Q: The target is Npt, a bacterial 4'-phosphopantetheinyl transferase: MSPTAASNGGMASAPEESTSGPSGNSALARALAALLPSGAVVVSATEDVAGALRPGEGDSLARAVPSRVAEFTTGRSCAHHALELMGVPTATIGRGGRGEPLWPGGVVGSITHCEGLRAAAVARAGDVASLGIDAEPHLPLPEGVVDLTLTPPERRRLAELHRTVPDVAWGRVVFSLKEAVYKLWYPLRHEWLGFEEVDTVVNPDGTFAVALPRPLGVGDQRVMTVHGRWAVTGGFVLTAAALDCAKQPRL

The starting binder is a nanobody: EVQLVESGGGVVQPGGSLRLSCAASGFTISDYNMYWYRQAAGIERELIASIYRSGRTSYVDSVKGRFTISRDNSENTMYLQMNSLRAEDTGLYYCASFQIDYDGSESRYEFYWGQGTLVTVSS

The predicted pose of the binder on its target:
Amino acid sequence: MSPTAASNGGMASAPEESTSGPSGNSALARALAALLPSGAVVVSATEDVAGALRPGEGDSLARAVPSRVAEFTTGRSCAHHALELMGVPTATIGRGGRGEPLWPGGVVGSITHCEGLRAAAVARAGDVASLGIDAEPHLPLPEGVVDLTLTPPERRRLAELHRTVPDVAWGRVVFSLKEAVYKLWYPLRHEWLGFEEVDTVVNPDGTFAVALPRPLGVGDQRVMTVHGRWAVTGGFVLTAAALDCAKQPRL
Amino acid sequence: EVQLVESGGGVVQPGGSLRLSCAASGFTISDYNMYWYRQAAGIERELIASIYRSGRTSYVDSVKGRFTISRDNSENTMYLQMNSLRAEDTGLYYCASFQIDYDGSESRYEFYWGQGTLVTVSS
């Protein structure tokens, strides 16, 4: 009898694929996908893989240490697998001026790395205007980073949450969601967004909202607040944010 | 390859002034938020002043009106002008830079420290 999904990352009462390489069926991939709109595809890996880069993707790695090469290669492998699962012909994912991934036409996505986890999320640009994901170890922020991450109003709100839900590293959750929001923001604005420039509300139910200092354009709409979701699972903080293109009732 | 080197510390009498410098290499300081921290003996490092990418500044209450953070982009150097110094300002002063690695990093940020410069306020 297989253990529950919580014990072995993807083991459940129905058999799951057993894999440490890129997979859309791992427990962590499913957890991250649950934070995103339906239609988004997530692939994760808990071990690095070799030889997955498309032509031209490795050009920036010539002087990188082996661990950086492995990390980058695995993240791009996750991204390519996610594109395949979404039915998009894979192509080179380029790098922009700040190192951001340049997705094939018609695709938006985000890549994240931390110790023990690589992941990529992709969606069709017709459904999602932009998205960002982030994964972090579930550990408190170092002392020097807390003051850089949290504004005074945010720090007061998080003190309240800590009193009622003390087992969550709330500073790490806010750090992670600000990373996710930046990854969503940058492809649309191509400019800096500092941690001090936003105002964040995080809820125990796994939601968050981030008030922006300047709008994002989505079709005819000017968006001043980004909404997202967070979770703590498997020793990780997972965060995700997405902007839907147009809210169309079923017709 | 990113380096931050503080200088300008020394011994000064109460009421005196010092100007600390933080020379940066490996990056352009106007592209990032920059910070001064201080550490008194037996106490954790304390953020005391910030200069944001926008040029805005922020200070903790204990130094407001006495310390001024600034930068010179042509010299890639940040400064802390410290006036009306008090004994409790004694400590190691560190400059710091917080930089976000947008793609391919295990860390979503890089936090760089200098080695520190000592300020002693005593008669």

Where do they meet?

A: The binder's Tyr35, Phe98, Ile100, Tyr109 and Phe111 cover a hydrophobic patch formed by target Leu148, Phe175 and Phe195. The site also holds many charged residues: binder Arg56 pairs with target Glu196, and binder Asp103 with target Arg95. Numbering is sequential along each chain.

Every structure and binding effect here is computed, not measured. Each trial edits the best design so far, called the reference.

Q: Is the Asp103Tyr/Arg108Val variant predicted to bind worse than the reference?

A: No, they're comparable. In CDR3, position 103 trades its salt bridge to target Arg95 for packing against target Arg68. Position 108 leaves target His113 and only grazes Arg68, while binder Glu106 gains a hydrogen bond to His113. The gains may offset the losses, and neither edit is kept.

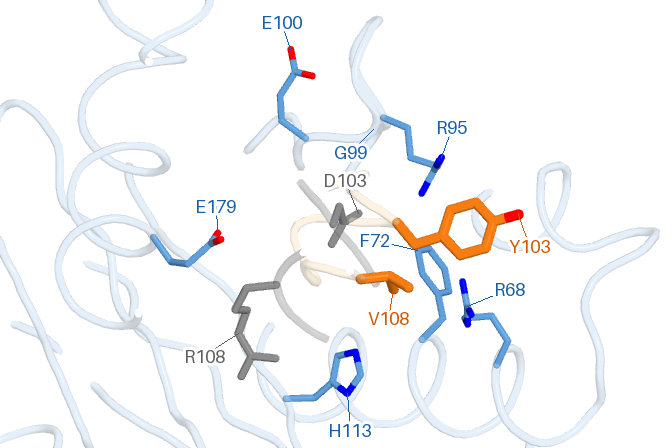
Asp103Tyr/Arg108Val, with old side chains in gray, new ones in orange and target residues, including Arg68, Arg95 and His113, in blue. Throughout, dashed lines are the polar contacts of just the one model drawn; the discussion ignores those that don't recur across predictions.

Q: Should Ser105Pro/Glu106Gln be avoided?

A: Yes, predicted binding drops. In the reference CDR3, Ser105 has no steady partner and Glu106 brushes target Glu71 and His113. The variant cannot be placed reliably. Proline may restrict the loop, but its effect cannot be separated from that of the lost charge.

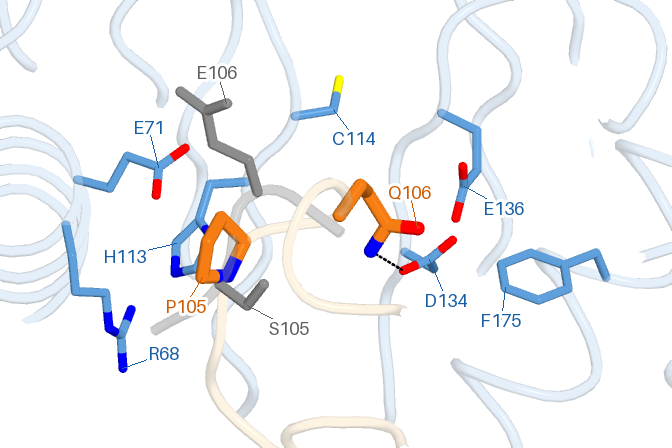
Ser105Pro/Glu106Gln with target Arg68, Glu71 and His113.

Q: Should Ser105Phe be considered a gain-of-binding variant?

A: No, the predicted effect is neutral. Where serine has no lasting contact, the ring lies against target Glu100, Pro101, Tyr182, Lys183 and Tyr186, and the backbone hydrogen-bonds to Lys183. The contacts don't explain why this brings no advantage. Ser105 stays.

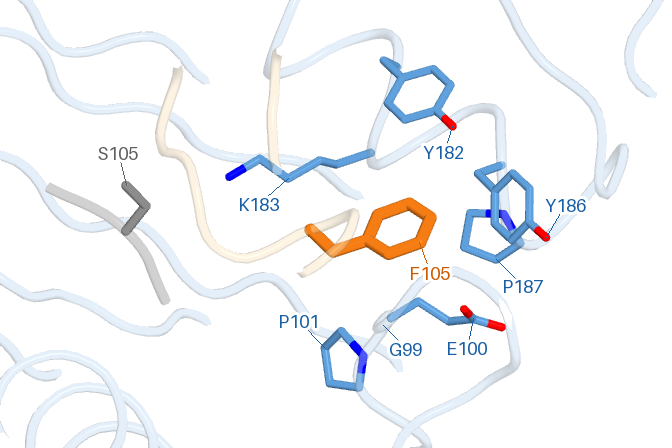
Ser105Phe with target Pro101, Tyr182 and Tyr186, the old binder laid onto the new pose.

Q: How does Arg53Ser/Phe111Ile stack up against the reference?

A: Roughly level in predicted binding. Arg53 in CDR2 rests on target Trp192 but sits near the like-charged target Arg98. Serine gives up most of that packing along with the likely repulsion, so the two may cancel. In CDR3, Ile111 meets target Leu148 as phenylalanine does. Neither edit is kept.

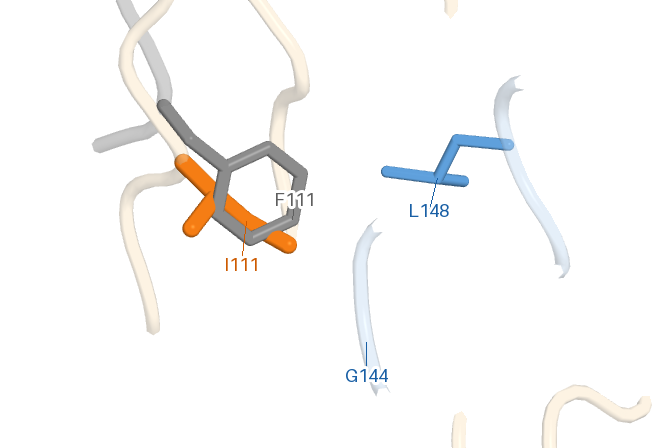
Phe111Ile with target Gly144 and Leu148.

Q: Is Tyr52Glu/Ser105Arg expected to bind worse than the reference?

A: Yes, worse. Tyr52 in CDR2 leans on target Glu196, while binder Ser105 has no regular partner. A glutamate beside Glu196 could be repelled, but the variant's position is uncertain and the arginine may contribute too.

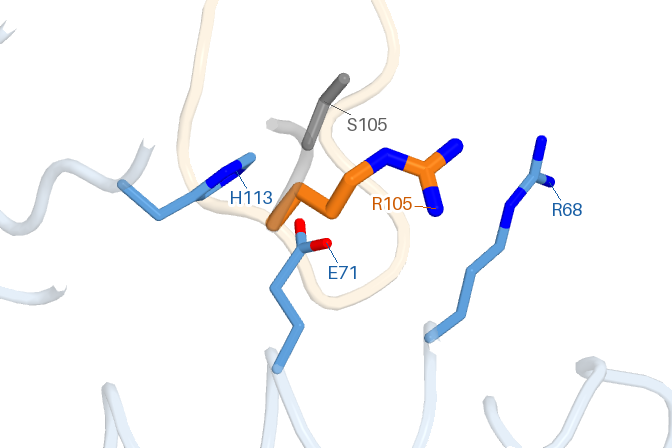
Ser105Arg with target Arg68, Glu71 and His113.

Q: Should a designer avoid Glu106Thr/Arg108Leu?

A: Yes, computed binding falls. Both original residues touch target His113, Glu106 only lightly. The edits remove two charges from CDR3 beside a polar surface, which might matter, but there is no dependable structure to show what replaces those contacts.

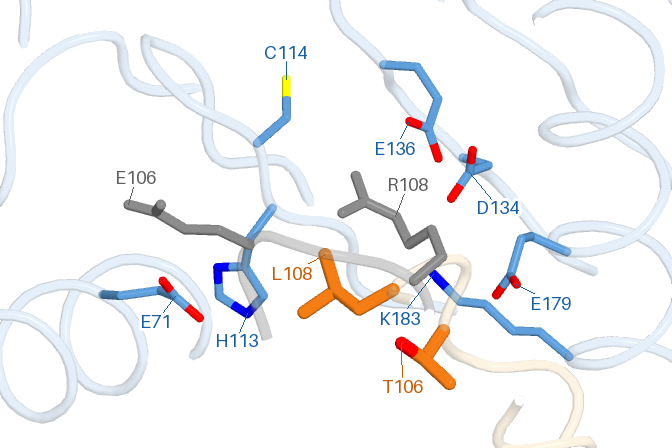
Glu106Thr/Arg108Leu laid onto the reference pose, with target Glu71, His113 and Lys183.

Q: Does Tyr35Arg/Ser105Asn count as a gain-of-binding variant?

A: No, it is predicted to lose binding. Tyr35 in CDR1 covers target Leu148, and a charged arginine is plausibly a poor partner for leucine. With no trustworthy placement, and the largely unengaged binder Ser105 also changed, that remains an inference.

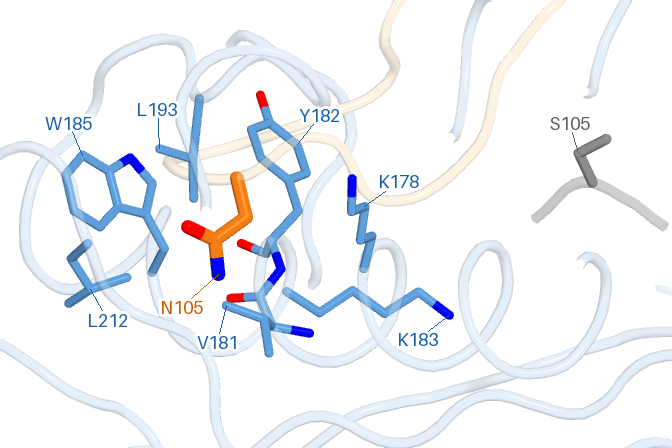
Ser105Asn laid onto the reference pose, with target Tyr182, Lys183 and Trp185.

Q: How does Arg53Tyr compare with the reference?

A: Behind it in predicted binding. Tyrosine removes the positive charge near target Arg98, yet the variant finds no clear binding position. Since the earlier pair containing serine is tolerated, the trouble may be fitting a rigid ring beside target Trp192.

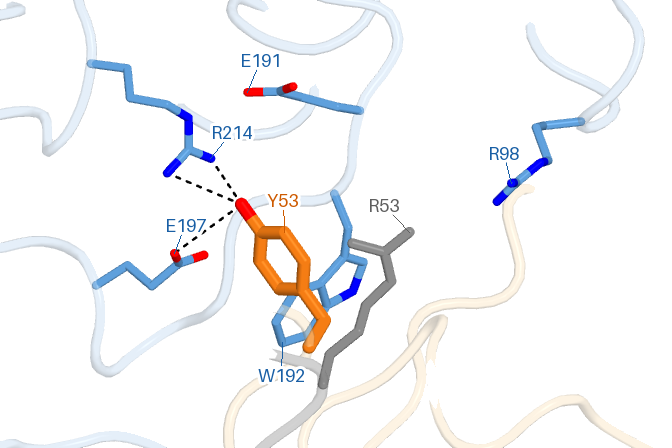
Arg53Tyr with target Arg98 and Trp192.

Q: Is Asp103Asn predicted to be a worse binder than the reference?

A: Yes, worse. Asparagine has a similar shape but lacks the charge for the salt bridge to target Arg95, and its own contacts are uncertain. Asp103Tyr/Arg108Val loses that bridge too and stays level, perhaps because its new contacts compensate.

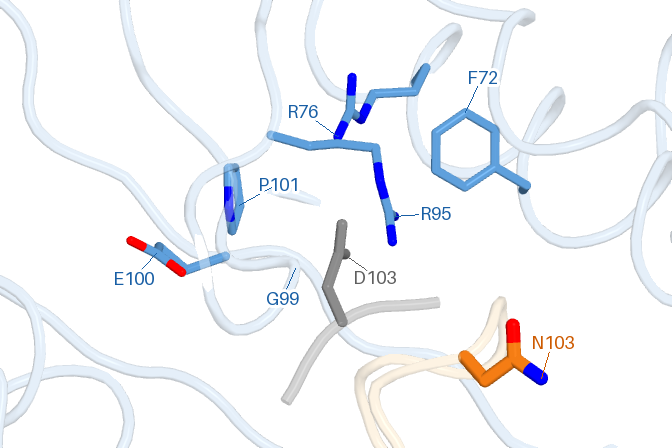
Asp103Asn laid onto the reference pose, with target Phe72, Arg76 and Arg95.

Q: Should Arg53Tyr/Glu106Arg be avoided?

A: Yes, modelled binding drops. The edits replace the binder's arginine on target Trp192 and reverse a charge near target Glu71 and His113, leaving no reliable arrangement. Arg53Tyr is unfavorable alone, so this says little about Arg106.

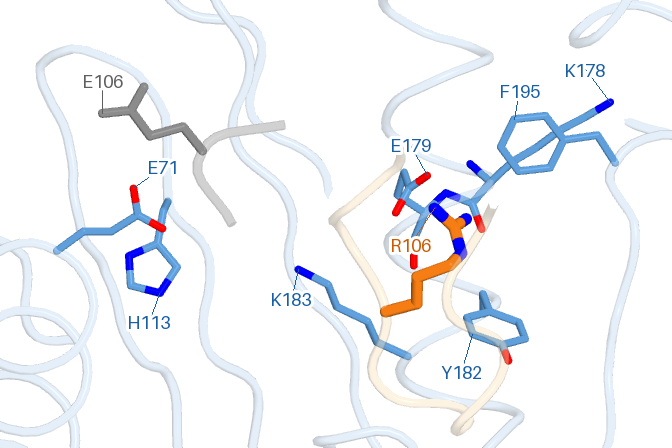
Glu106Arg laid onto the reference pose, with target Glu71, His113 and Lys183.

Q: Should Glu106Ser/Arg108Glu be considered a gain-of-binding variant?

A: Yes, it gains predicted binding and becomes the reference. Position 108 exchanges packing against target His113 for a salt bridge to target Lys183, although the target's acidic Asp134 and Glu179 are close. Ser106 skims target Ile111 and His113. Elsewhere, binder Tyr37 settles against target Gly144, and binder Tyr102 loses its packing with target Tyr182. The new bridge may help, but both edits change together.

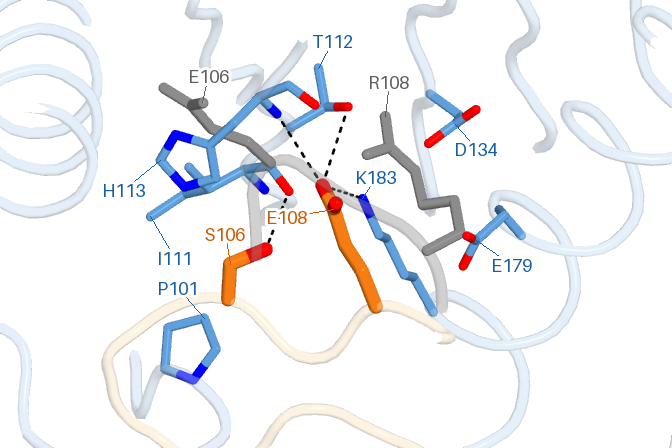
Glu106Ser/Arg108Glu with target His113, Glu179 and Lys183, the old binder laid onto the new pose.

Q: How does Tyr35Trp/Tyr109His stack up against this reference?

A: Far behind it in predicted binding. In the reference, Tyr109 of CDR3 nestles among target Glu179, Tyr182, Trp192 and Phe195, with hydrogen bonds to Glu179 and the backbone of target Leu193. Histidine may fill that space poorly, and tryptophan may be too bulky where Tyr35 meets target Leu148. The variant's structure is too uncertain to tell.

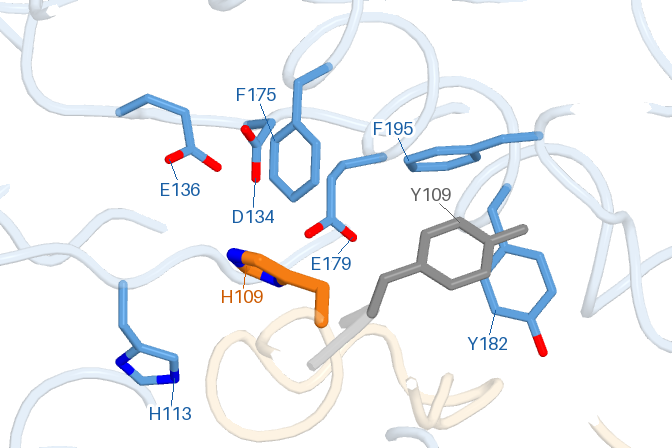
Tyr109His laid onto the reference pose, with target Glu179, Tyr182 and Phe195.

Q: Is Ser106Gly/Phe111Met expected to bind worse than the reference?

A: No, far better, and both edits carry forward. Met111 keeps the contact with target Leu148 and adds target Gly144, while Gly106, like serine, makes only glancing contacts around target His113. The binder shifts: its framework Arg45 forms a salt bridge with target Glu143, and its Glu44 is no longer near that acid. Binder Leu47 reaches target Leu148, and binder Phe98 reaches target Val145. A more flexible backbone and a pliable hydrophobic side chain may together allow this fit.

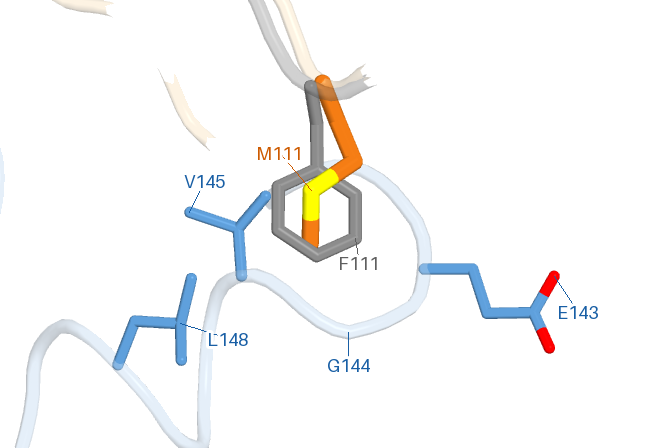
Phe111Met with target Gly144, Val145 and Leu148, the old binder laid onto the new pose.

Q: Should a designer avoid Gly106Tyr/Tyr109Arg?

A: Yes, predicted binding drops sharply. In the current reference, Tyr109 hydrogen-bonds to target Glu136 and Arg172 and rests on target Phe175, whereas arginine finds no steady partner. Tyr106 only grazes target Arg68, Glu71 and His113. The binder moves, losing its bridge to target Glu143 and hydrogen bonds to target Glu179 and Gly99. Losing Tyr109 is a plausible cause, though bulk at 106 may share the blame.

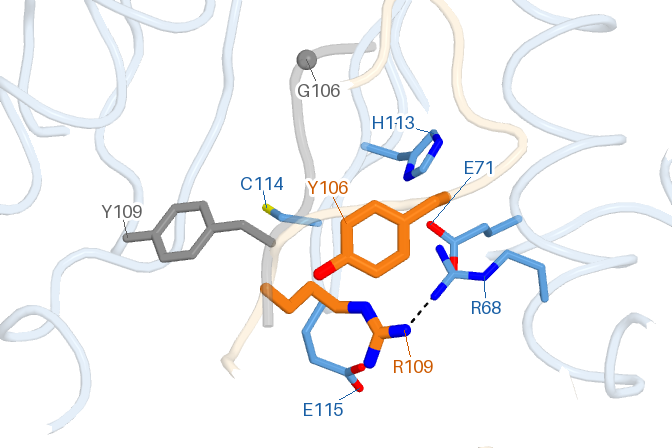
Gly106Tyr/Tyr109Arg with target Arg68, Glu71 and His113, the old binder laid onto the new pose.

Q: Does Glu108Arg count as a gain-of-binding variant?

A: No, it loses predicted binding, so Glu108 stays. In this reference, Glu108 pairs with target Arg68 and lies near target Glu71. Arginine does the reverse, pairing with Glu71 while facing Arg68, and also touches target His113. That local trade doesn't clearly explain the drop, but binder Arg45 also loses its bridge to target Glu143, suggesting a wider effect on fit.

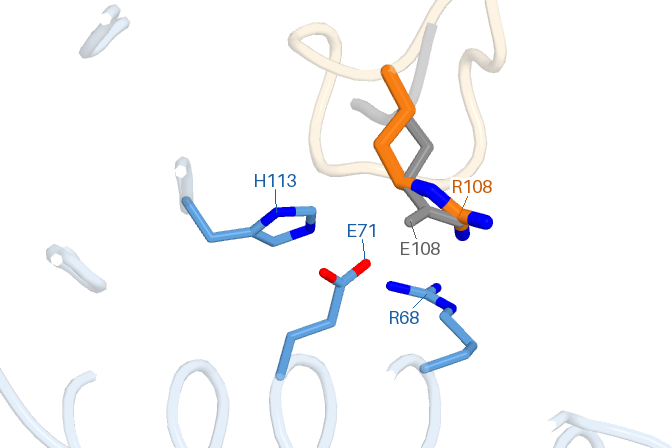
Glu108Arg with target Arg68, Glu71 and His113.

Q: How does Asn33Asp stack up against the reference?

A: Far ahead in predicted binding, and it is kept. Asn33 in CDR1 hydrogen-bonds to target Glu196 in the starting design but has no steady contact in this reference. Aspartate sits near that same acid, which would ordinarily be unfavorable, so its own contacts don't explain the gain. The benefit may be indirect: binder Asp101 gains a salt bridge to target Arg68 and binder Arg45 adds packing with target Glu143, though binder Leu47 leaves target Leu148.

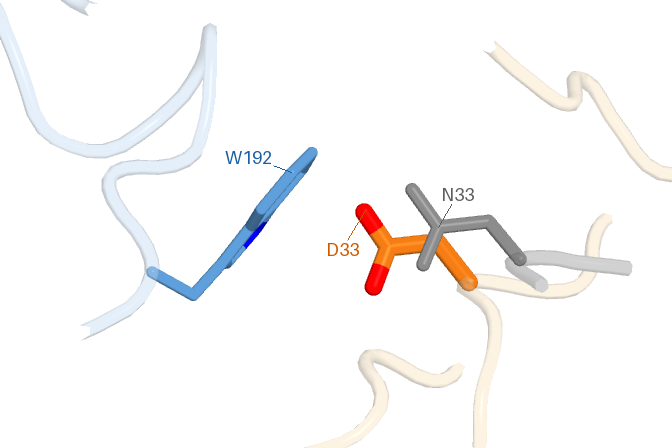
Asn33Asp with target Trp192.

Q: Which design is best overall?

A: The one carrying Asn33Asp/Glu106Gly/Arg108Glu/Phe111Met. It has a confidently modelled interface and is predicted to bind far better than the start: EVQLVESGGGVVQPGGSLRLSCAASGFTISDYDMYWYRQAAGIERELIASIYRSGRTSYVDSVKGRFTISRDNSENTMYLQMNSLRAEDTGLYYCASFQIDYDGSGSEYEMYWGQGTLVTVSS

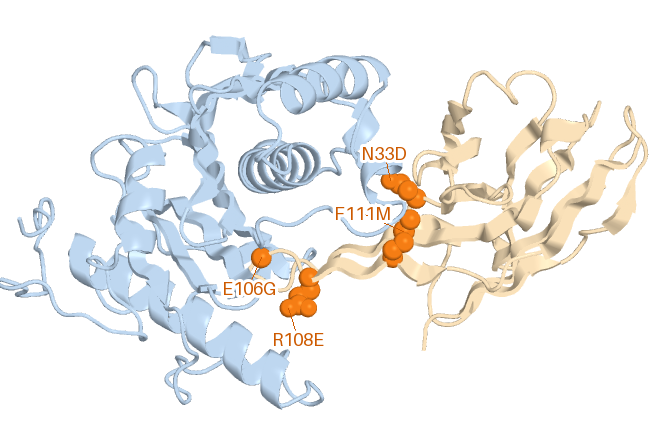
The final complex, with the target in pale blue, the binder in pale orange and side chains that differ from the start as orange spheres.

Q: What does this target want from a binder?

A: The predictions favor hydrophobic cover for target Val145, Leu148, Phe175 and Phe195, supplied by binder Tyr35, Phe98, Ile100 and Met111. They also favor tyrosines that both pack and hydrogen-bond: binder Tyr109 at target Glu136 and Arg172, and binder Tyr102 at target Glu179. Salt bridges complete the modelled interface, joining binder Arg45 to target Glu143, binder Arg56 to target Glu196, and binder Asp101 and Asp103 to target Arg68. Several of these positions are never varied, so their importance is inferred from contacts.

Single edits support aspartate over asparagine at binder positions 33 and 103, and glutamate over arginine at 108. Glycine at 106 and methionine at 111 are favored as a pair. The predictions argue against tyrosine at 53 and, less firmly because those edits come paired, against proline at 105 or replacing the tyrosines at 35, 52 and 109.